# Side-chain swaps in a minibinder against translation initiation factor IF-1

The starting design is a 79-residue minibinder that lays its first and third helices across the strands and loops of translation initiation factor IF-1.

Target sequence: MKGNRKRKRKDITRENTRQESLESTKDSAIRVPGIALESLPGNLFTVELTENGHKVVAYLAGKMMKHKIWVLPGDQVTVELSPYDLSRGRIIWRKPEK

Starting design: GYVEAFELFDEMFDAPAEAARTLDAREARRVFERNTRRIRGMGLSGREAREVELVIASNREVLLITEAGVREKRRRAAQ

Computed backbone of the complex, before any changes:
Amino acid sequence: MKGNRKRKRKDITRENTRQESLESTKDSAIRVPGIALESLPGNLFTVELTENGHKVVAYLAGKMMKHKIWVLPGDQVTVELSPYDLSRGRIIWRKPEK
Amino acid sequence: GYVEAFELFDEMFDAPAEAARTLDAREARRVFERNTRRIRGMGLSGREAREVELVIASNREVLLITEAGVREKRRRAAQ
């Protein structure tokens, strides 16, 4: 009767769902933290990446808009970069206000 | 509507990432063309129509760069 049985098939099965597969497919995605600097027309933003200070242009992900999550200048965000054009991306997360 | 256009932009953004993994950009182009037609067919007007055209142009630039990158990687893999 080992504790190993506790993390069993049930936990593995749930993490082997379609969602986990999609997340694994995006493991190669480049996701970087940044600060939204300027709002541009079209829900585009200039974002300063905190790791290197570079500025990229990113659009607000439709998934965030669907859930009514908006971004304003000054917000901390995560940007998913385009794999062939690292100067462009999609904002996929905003730090909750507190 | 306008929010739905941004859901279609999500698909247009995801397709180039897939092209990078499969070294095949044809699906990314097909998604771009299909979703652009859908967005333009939504009946958006005024500011919203102008704004989605800006994002369409941005996604087109990413598509073109992706197609070029895939061609180059395929060429190098054939050495």

On binder helix 1, Phe6, Phe9 and Phe13 gather around target Tyr59, while Asp10 and Asp14 pair with target Arg90. Helix 3 runs from target Pro41 past Arg88 to Tyr84. All structures and outcomes here are computed predictions, and experiments might show something different.

## Leucine in place of Phe13, threonine in place of Val62

Binder Phe13 rests against target Tyr59, Glu80, Ser82, Gly89 and Arg90, and binder Val62 against target Arg88. The candidate ranks lower than the start, which remains the running best. Leucine no longer reaches Glu80 or Ser82, and threonine hydrogen-bonds to target Asp85. Thinner packing at either site could be responsible.

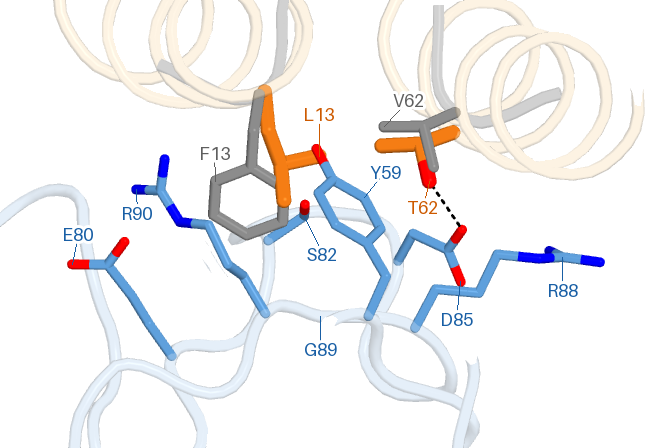
Leucine in place of Phe13 and threonine in place of Val62, with old side chains gray, new ones orange, and target residues including Tyr59, Asp85 and Arg90 blue. Only one of the repeated predictions is pictured each time, with dashes for its possible hydrogen bonds; some don't hold up in repeat predictions, and the text doesn't count them.

## Tryptophan in place of Phe6 and Phe9, arginine in place of Phe13

All three phenylalanines touch target Tyr59, and Phe6 also meets target Gly42, Asn43 and Met65. Together these swaps are predicted to be strongly deleterious. The binder has no reliable placement, so we can only suspect that extra bulk or charge disrupts the aromatic cluster.

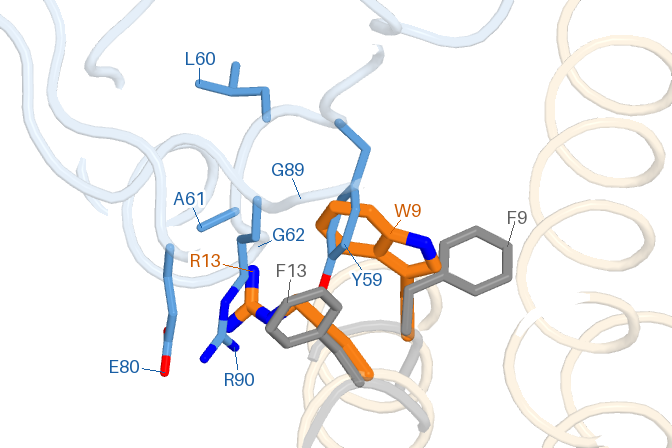
Arginine in place of Phe13 and tryptophan in place of Phe9, overlaid on the earlier pose near target Tyr59, Glu80 and Arg90.

## Phenylalanine in place of Ala17

Ala17, on binder helix 1, touches only target Pro83. This candidate ranks higher and becomes the running best. The ring keeps that contact and extends to target Lys26, Ala29 and Glu80, probably covering surface that a methyl group leaves exposed.

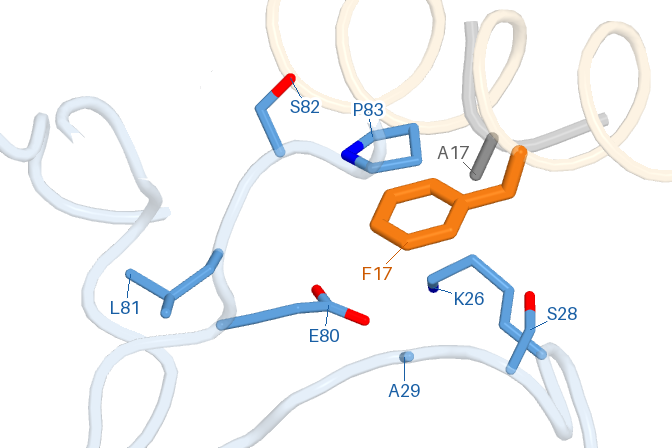
Phenylalanine in place of Ala17, beside target Lys26, Ala29, Glu80 and Pro83.

## Leucine in place of Phe6, tyrosine in place of Glu51, glutamine in place of Glu61

Binder Phe6 sits against target Tyr59 and Met65. On helix 3, Glu51 meets target Gly42 and Glu61 grazes target Arg88. The candidate ranks far lower, with no dependable pose. Losing the ring may matter, but the three effects cannot be separated.

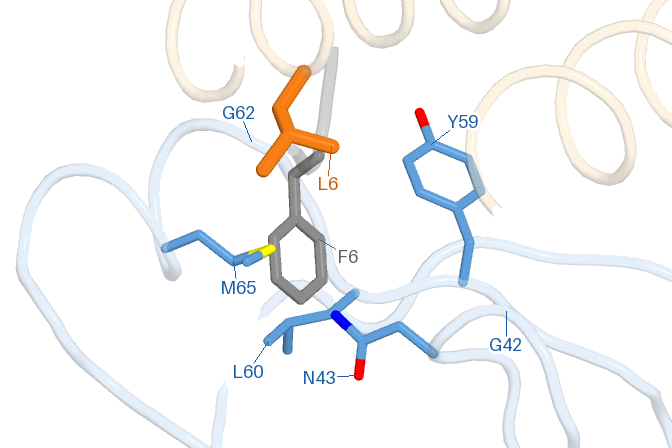
Leucine in place of Phe6, with target Gly42, Asn43, Tyr59 and Met65.

## Glutamine in place of Asp10, histidine in place of Glu51

Binder Asp10 hydrogen-bonds to target Tyr59 and the backbone of Gly62 and Lys63, and forms a salt bridge with Arg90. Binder Glu51 lies against target Gly42. The pair is predicted to be strongly deleterious, and no trustworthy pose emerges. Neutral glutamine cannot keep the salt bridge, a plausible cause, although histidine may contribute.

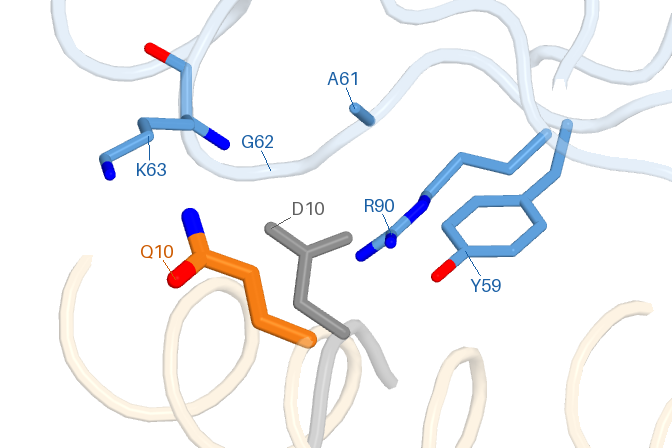
Glutamine in place of Asp10, overlaid on the earlier pose near target Tyr59, Gly62, Lys63 and Arg90.

## Tryptophan in place of Phe13

Binder Phe13 covers the target patch between Tyr59, Glu80 and Arg90. The swap is predicted to be neutral, so the running best stands. The indole makes similar contacts and hydrogen-bonds to Glu80, while binder Val62 loses target Arg88. The site apparently has room for a larger ring.

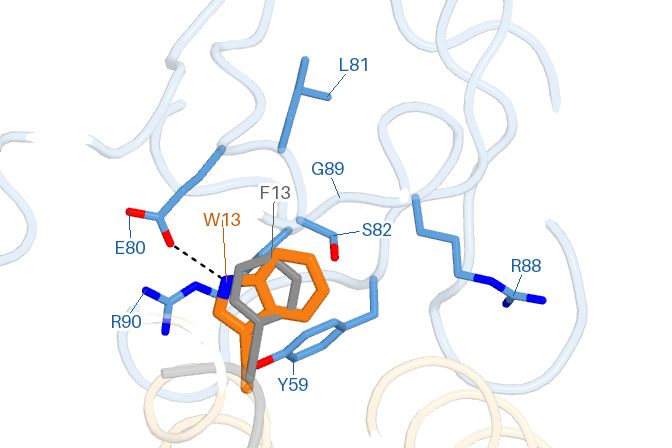
Tryptophan in place of Phe13, among target Tyr59, Glu80, Ser82 and Arg90.

## Alanine in place of Asp14

Binder Asp14 forms salt bridges with target Lys26 and Arg90, but sits near the like charge of target Glu80. With alanine here, the design ranks far lower. The new residue makes no lasting contact, and binder Asp10 loses its hydrogen bonds to target Tyr59. The acid's pairings seem to outweigh any repulsion, and may steady the neighboring network.

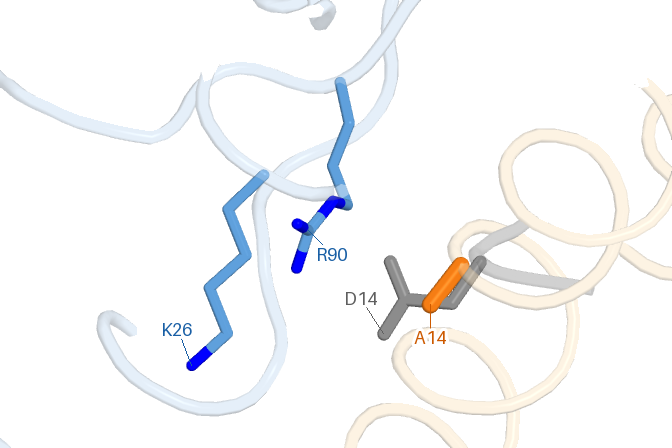
Alanine in place of Asp14, with target Lys26 and Arg90.

## Glutamate in place of Val3, tryptophan in place of Phe13, phenylalanine in place of Pro16

Along binder helix 1, Val3 touches target Met65 and Lys66, Phe13 lies by target Tyr59 and Arg90, and Pro16 meets target Pro83. The candidate ranks higher, and all three swaps are carried forward.

Glu3 keeps the Met65 contact and gains a salt bridge to target Lys68. Trp13 reaches target Arg88, while Phe16 only brushes Pro83. Binder Glu7 and Asp14 lose their bridges to target Lys66 and Lys26, respectively. Since tryptophan alone is neutral, the gain probably involves another swap or the combination.

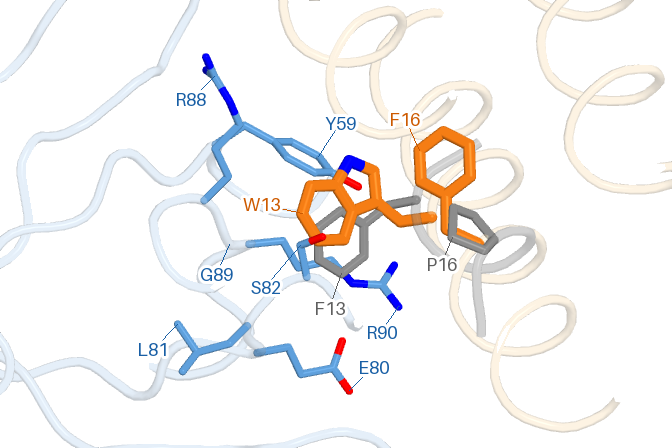
Tryptophan in place of Phe13 and phenylalanine in place of Pro16, with target Tyr59, Ser82, Arg88 and Arg90.

## Phenylalanine in place of Tyr2, asparagine in place of Phe17, arginine in place of Glu61

Binder Tyr2 hydrogen-bonds to target Asn43, Phe17 covers target Ala29, Glu80, Leu81 and Pro83, and Glu61 pairs with target Arg88. The candidate ranks about level and is not kept. The Asn43 bond disappears and asparagine makes only glancing contacts, but the new arginine pairs with target Asp85 despite nearby Arg88. That bridge may offset the losses.

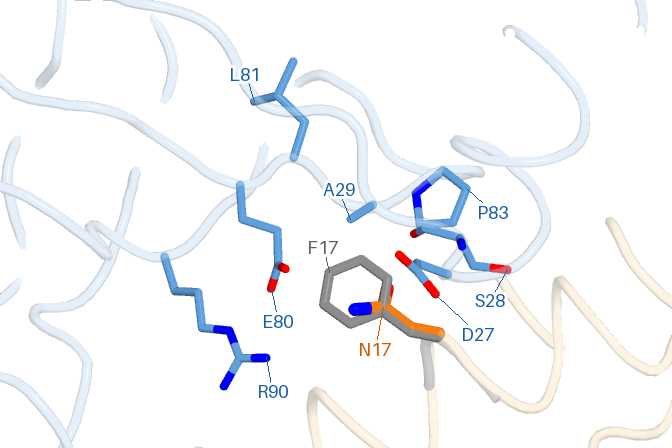
Asparagine in place of Phe17, near target Asp27, Ala29, Glu80 and Pro83.

## Methionine in place of Phe9

Binder Phe9 leans on target Tyr59 and makes a backbone hydrogen bond to it. Methionine is predicted to be deleterious. Both interactions survive, so the contacts offer little explanation; perhaps a rigid ring fits against the tyrosine better than a flexible chain.

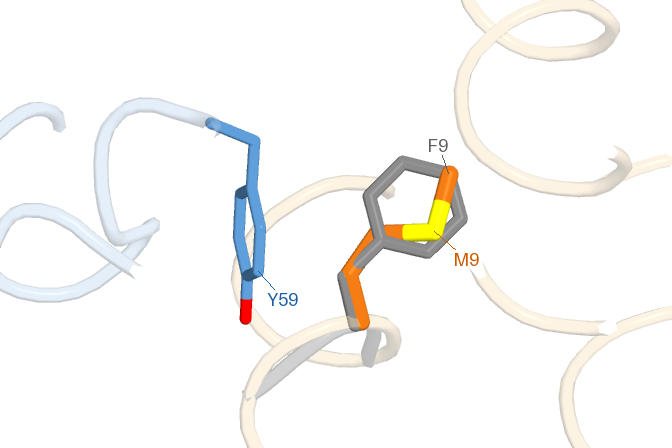
Methionine in place of Phe9 beside target Tyr59, with the old binder overlaid on the new pose.

## Aspartate in place of Glu51, valine in place of Gly69

On binder helix 3, Glu51 touches target Pro41 and Gly42, and Gly69 skims target Tyr84. The predicted effect is neutral, leaving the running best unchanged. Aspartate gives up Pro41 but hydrogen-bonds to the Gly42 backbone, and valine settles against Tyr84. Gains and losses may cancel.

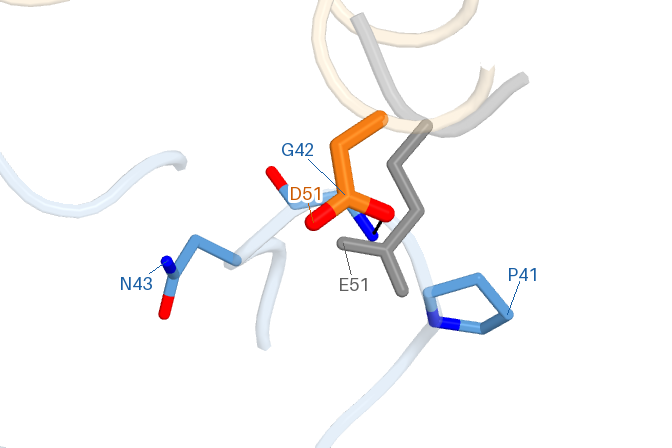
Aspartate in place of Glu51, beside target Pro41, Gly42 and Asn43.

## Alanine in place of Gly69

Lacking a side chain, binder Gly69 scarcely reaches target Tyr84. Alanine ranks about the same and is not retained. Both it and binder Lys73 now touch Tyr84, while binder Glu61 loses its bridge to target Arg88. The added packing may be too modest to yield a net gain.

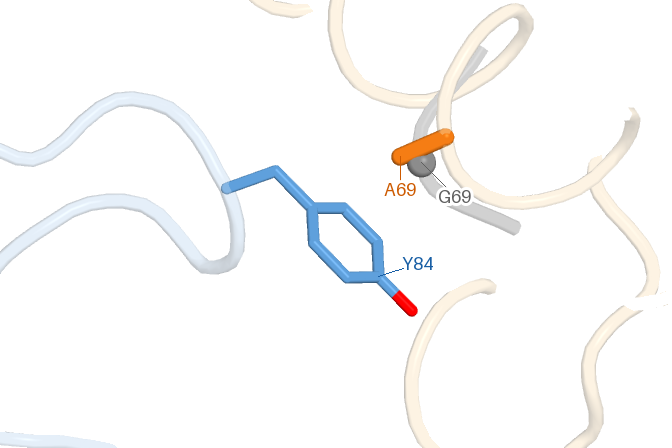
Alanine in place of Gly69, next to target Tyr84.

## Methionine in place of Glu3, glutamate in place of Asp10

Binder Glu3 pairs with target Lys68, and binder Asp10 ties together target Tyr59, Gly62, Lys63 and Arg90. This candidate ranks far lower. Methionine touches target Met65 but forfeits the salt bridge, and the new glutamate retains only target Ala61 and Gly62. Its extra methylene likely pushes the carboxylate out of position, though neither swap is tested alone.

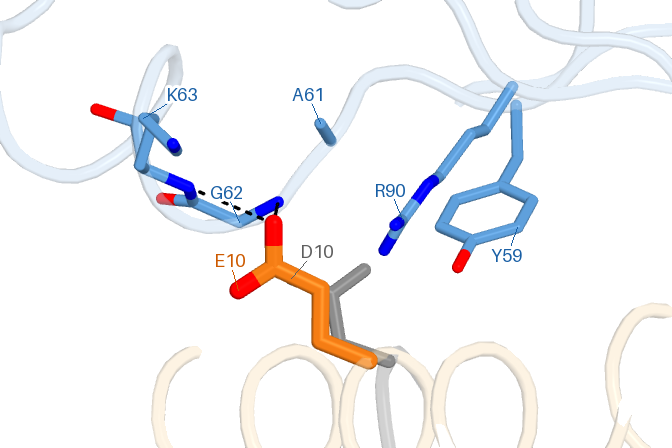
Glutamate in place of Asp10, with target Tyr59, Ala61, Gly62, Lys63 and Arg90.

## Histidine in place of Asn59, valine in place of Gly69

On binder helix 3, Asn59 has no stable target contact and Gly69 only grazes target Tyr84. The pair is predicted to be beneficial and joins the running best. Histidine lies against target Tyr59 and valine against Tyr84, while binder Trp13 gains a hydrogen bond to target Glu80. Covering both tyrosines may be what helps. Valine's earlier neutral result came alongside a different swap, so histidine cannot take sole credit.

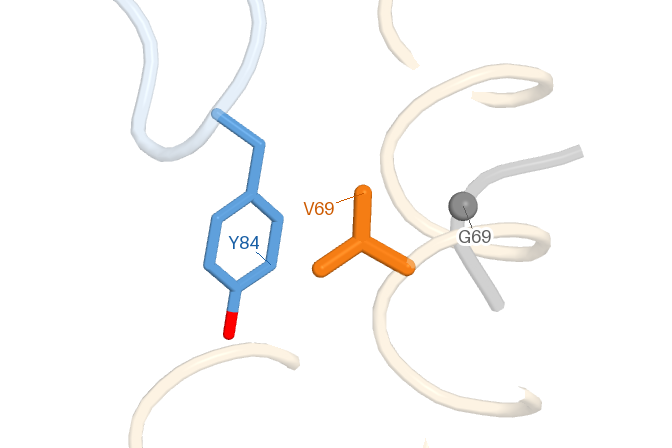
Valine in place of Gly69, next to target Tyr84.

## Leucine in place of Ala20, methionine in place of Leu54

Binder Ala20 nestles against target Pro83 and Tyr84, and binder Leu54 against target Pro41. The candidate ranks lower. Both new residues keep those partners, but binder Phe16 loses Pro83, and binder Phe17 and Val62 lose target Ser82. Leucine may wedge this loop away, although methionine could also play a part.

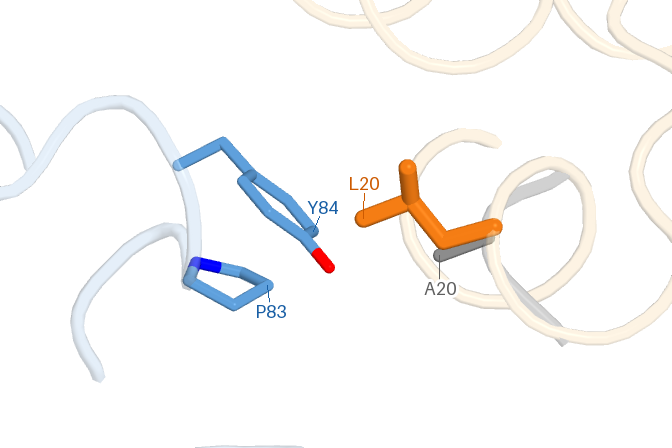
Leucine in place of Ala20 near target Pro83 and Tyr84, with the old binder overlaid on the new pose.

## Serine in place of Tyr2

At the start of binder helix 1, Tyr2 hydrogen-bonds to target Asn43. Serine is predicted to be strongly deleterious, and the binder's placement becomes uncertain. Phenylalanine loses the same bond in an earlier, neutral combination, so the ring may matter more than the hydroxyl, perhaps by supporting the binder's fold.

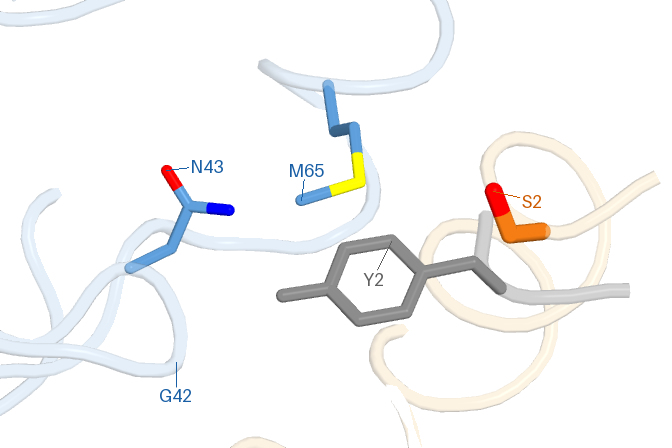
Serine in place of Tyr2, overlaid on the earlier pose near target Gly42, Asn43 and Met65.

## Tryptophan in place of Ala20

Binder Ala20 presents just a methyl group to target Pro83 and Tyr84. Tryptophan ranks lower. It adds a contact with target Ser82, but binder Trp13 and Phe17 lose theirs, and binder Phe16 leaves Pro83. As with leucine, bulk here seems to displace the neighbors.

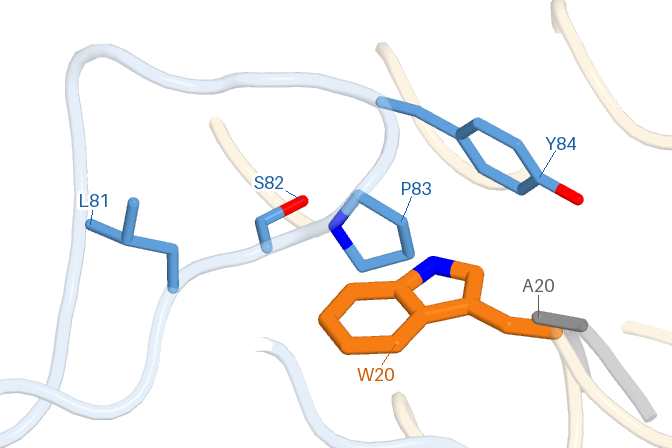
Tryptophan in place of Ala20, with target Leu81, Ser82, Pro83 and Tyr84.

## Valine in place of Phe17, asparagine in place of Leu23, leucine in place of Ile65

Binder Phe17 covers target Ala29, Glu80, Ser82 and Pro83. Leu23, in a binder loop, brushes target Tyr84, and binder Ile65 touches target Tyr84 and Asp85. The combination is predicted to be neutral and is not adopted. Valine makes only faint contacts, asparagine makes no steady ones, and leucine keeps isoleucine's partners. The contacts do not explain why the lost packing costs so little.

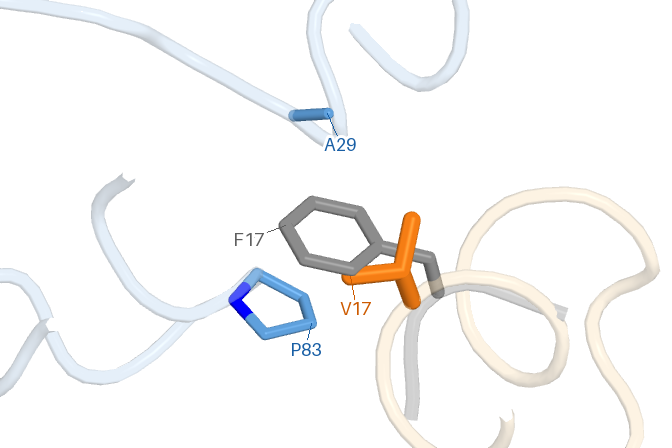
Valine in place of Phe17 near target Ala29 and Pro83, with the old binder overlaid on the new pose.

## The final design and what IF-1 asks of a binder

The best design overall carries Glu3, Trp13, Phe16, Phe17, His59 and Val69. It ranks far higher than the start, with a confidently predicted interface.

Final design: GYEEAFELFDEMWDAFFEAARTLDAREARRVFERNTRRIRGMGLSGREAREVELVIASHREVLLITEAVVREKRRRAAQ

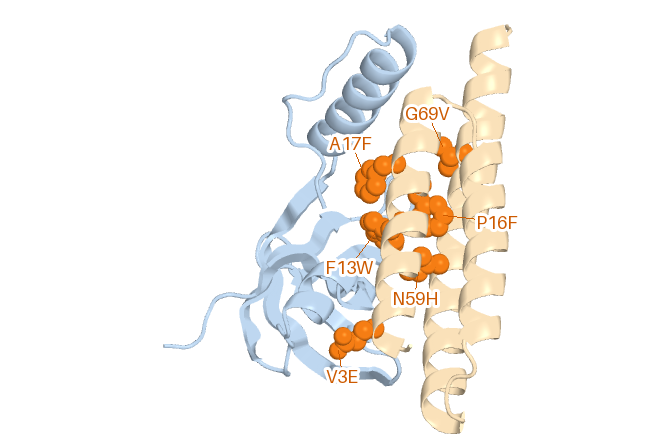
The final complex, with the target pale blue, the binder pale orange, and side chains that differ from the start as orange spheres.

The predictions favor aspartates at binder positions 10 and 14, both facing target Arg90, with the first also bonding to the target backbone at Gly62 and Lys63. Around target Tyr59 they favor rings: phenylalanine at binder positions 6 and 9, and phenylalanine or tryptophan at 13. Position 2 also appears to want an aromatic residue. The evidence for positions 6 and 10 comes only from combined swaps.

Beyond that core, phenylalanine at binder position 17 improves on alanine, though smaller residues are tolerated in some combinations. Binder Glu3 facing target Lys68, His59 on target Tyr59 and Val69 on target Tyr84 each belong to a favored combination. The predictions argue against neutralizing the central acids, lengthening Asp10, stripping rings from the aromatic core or position 2, and crowding the target's Pro83 and Tyr84 with a bulky residue at binder position 20.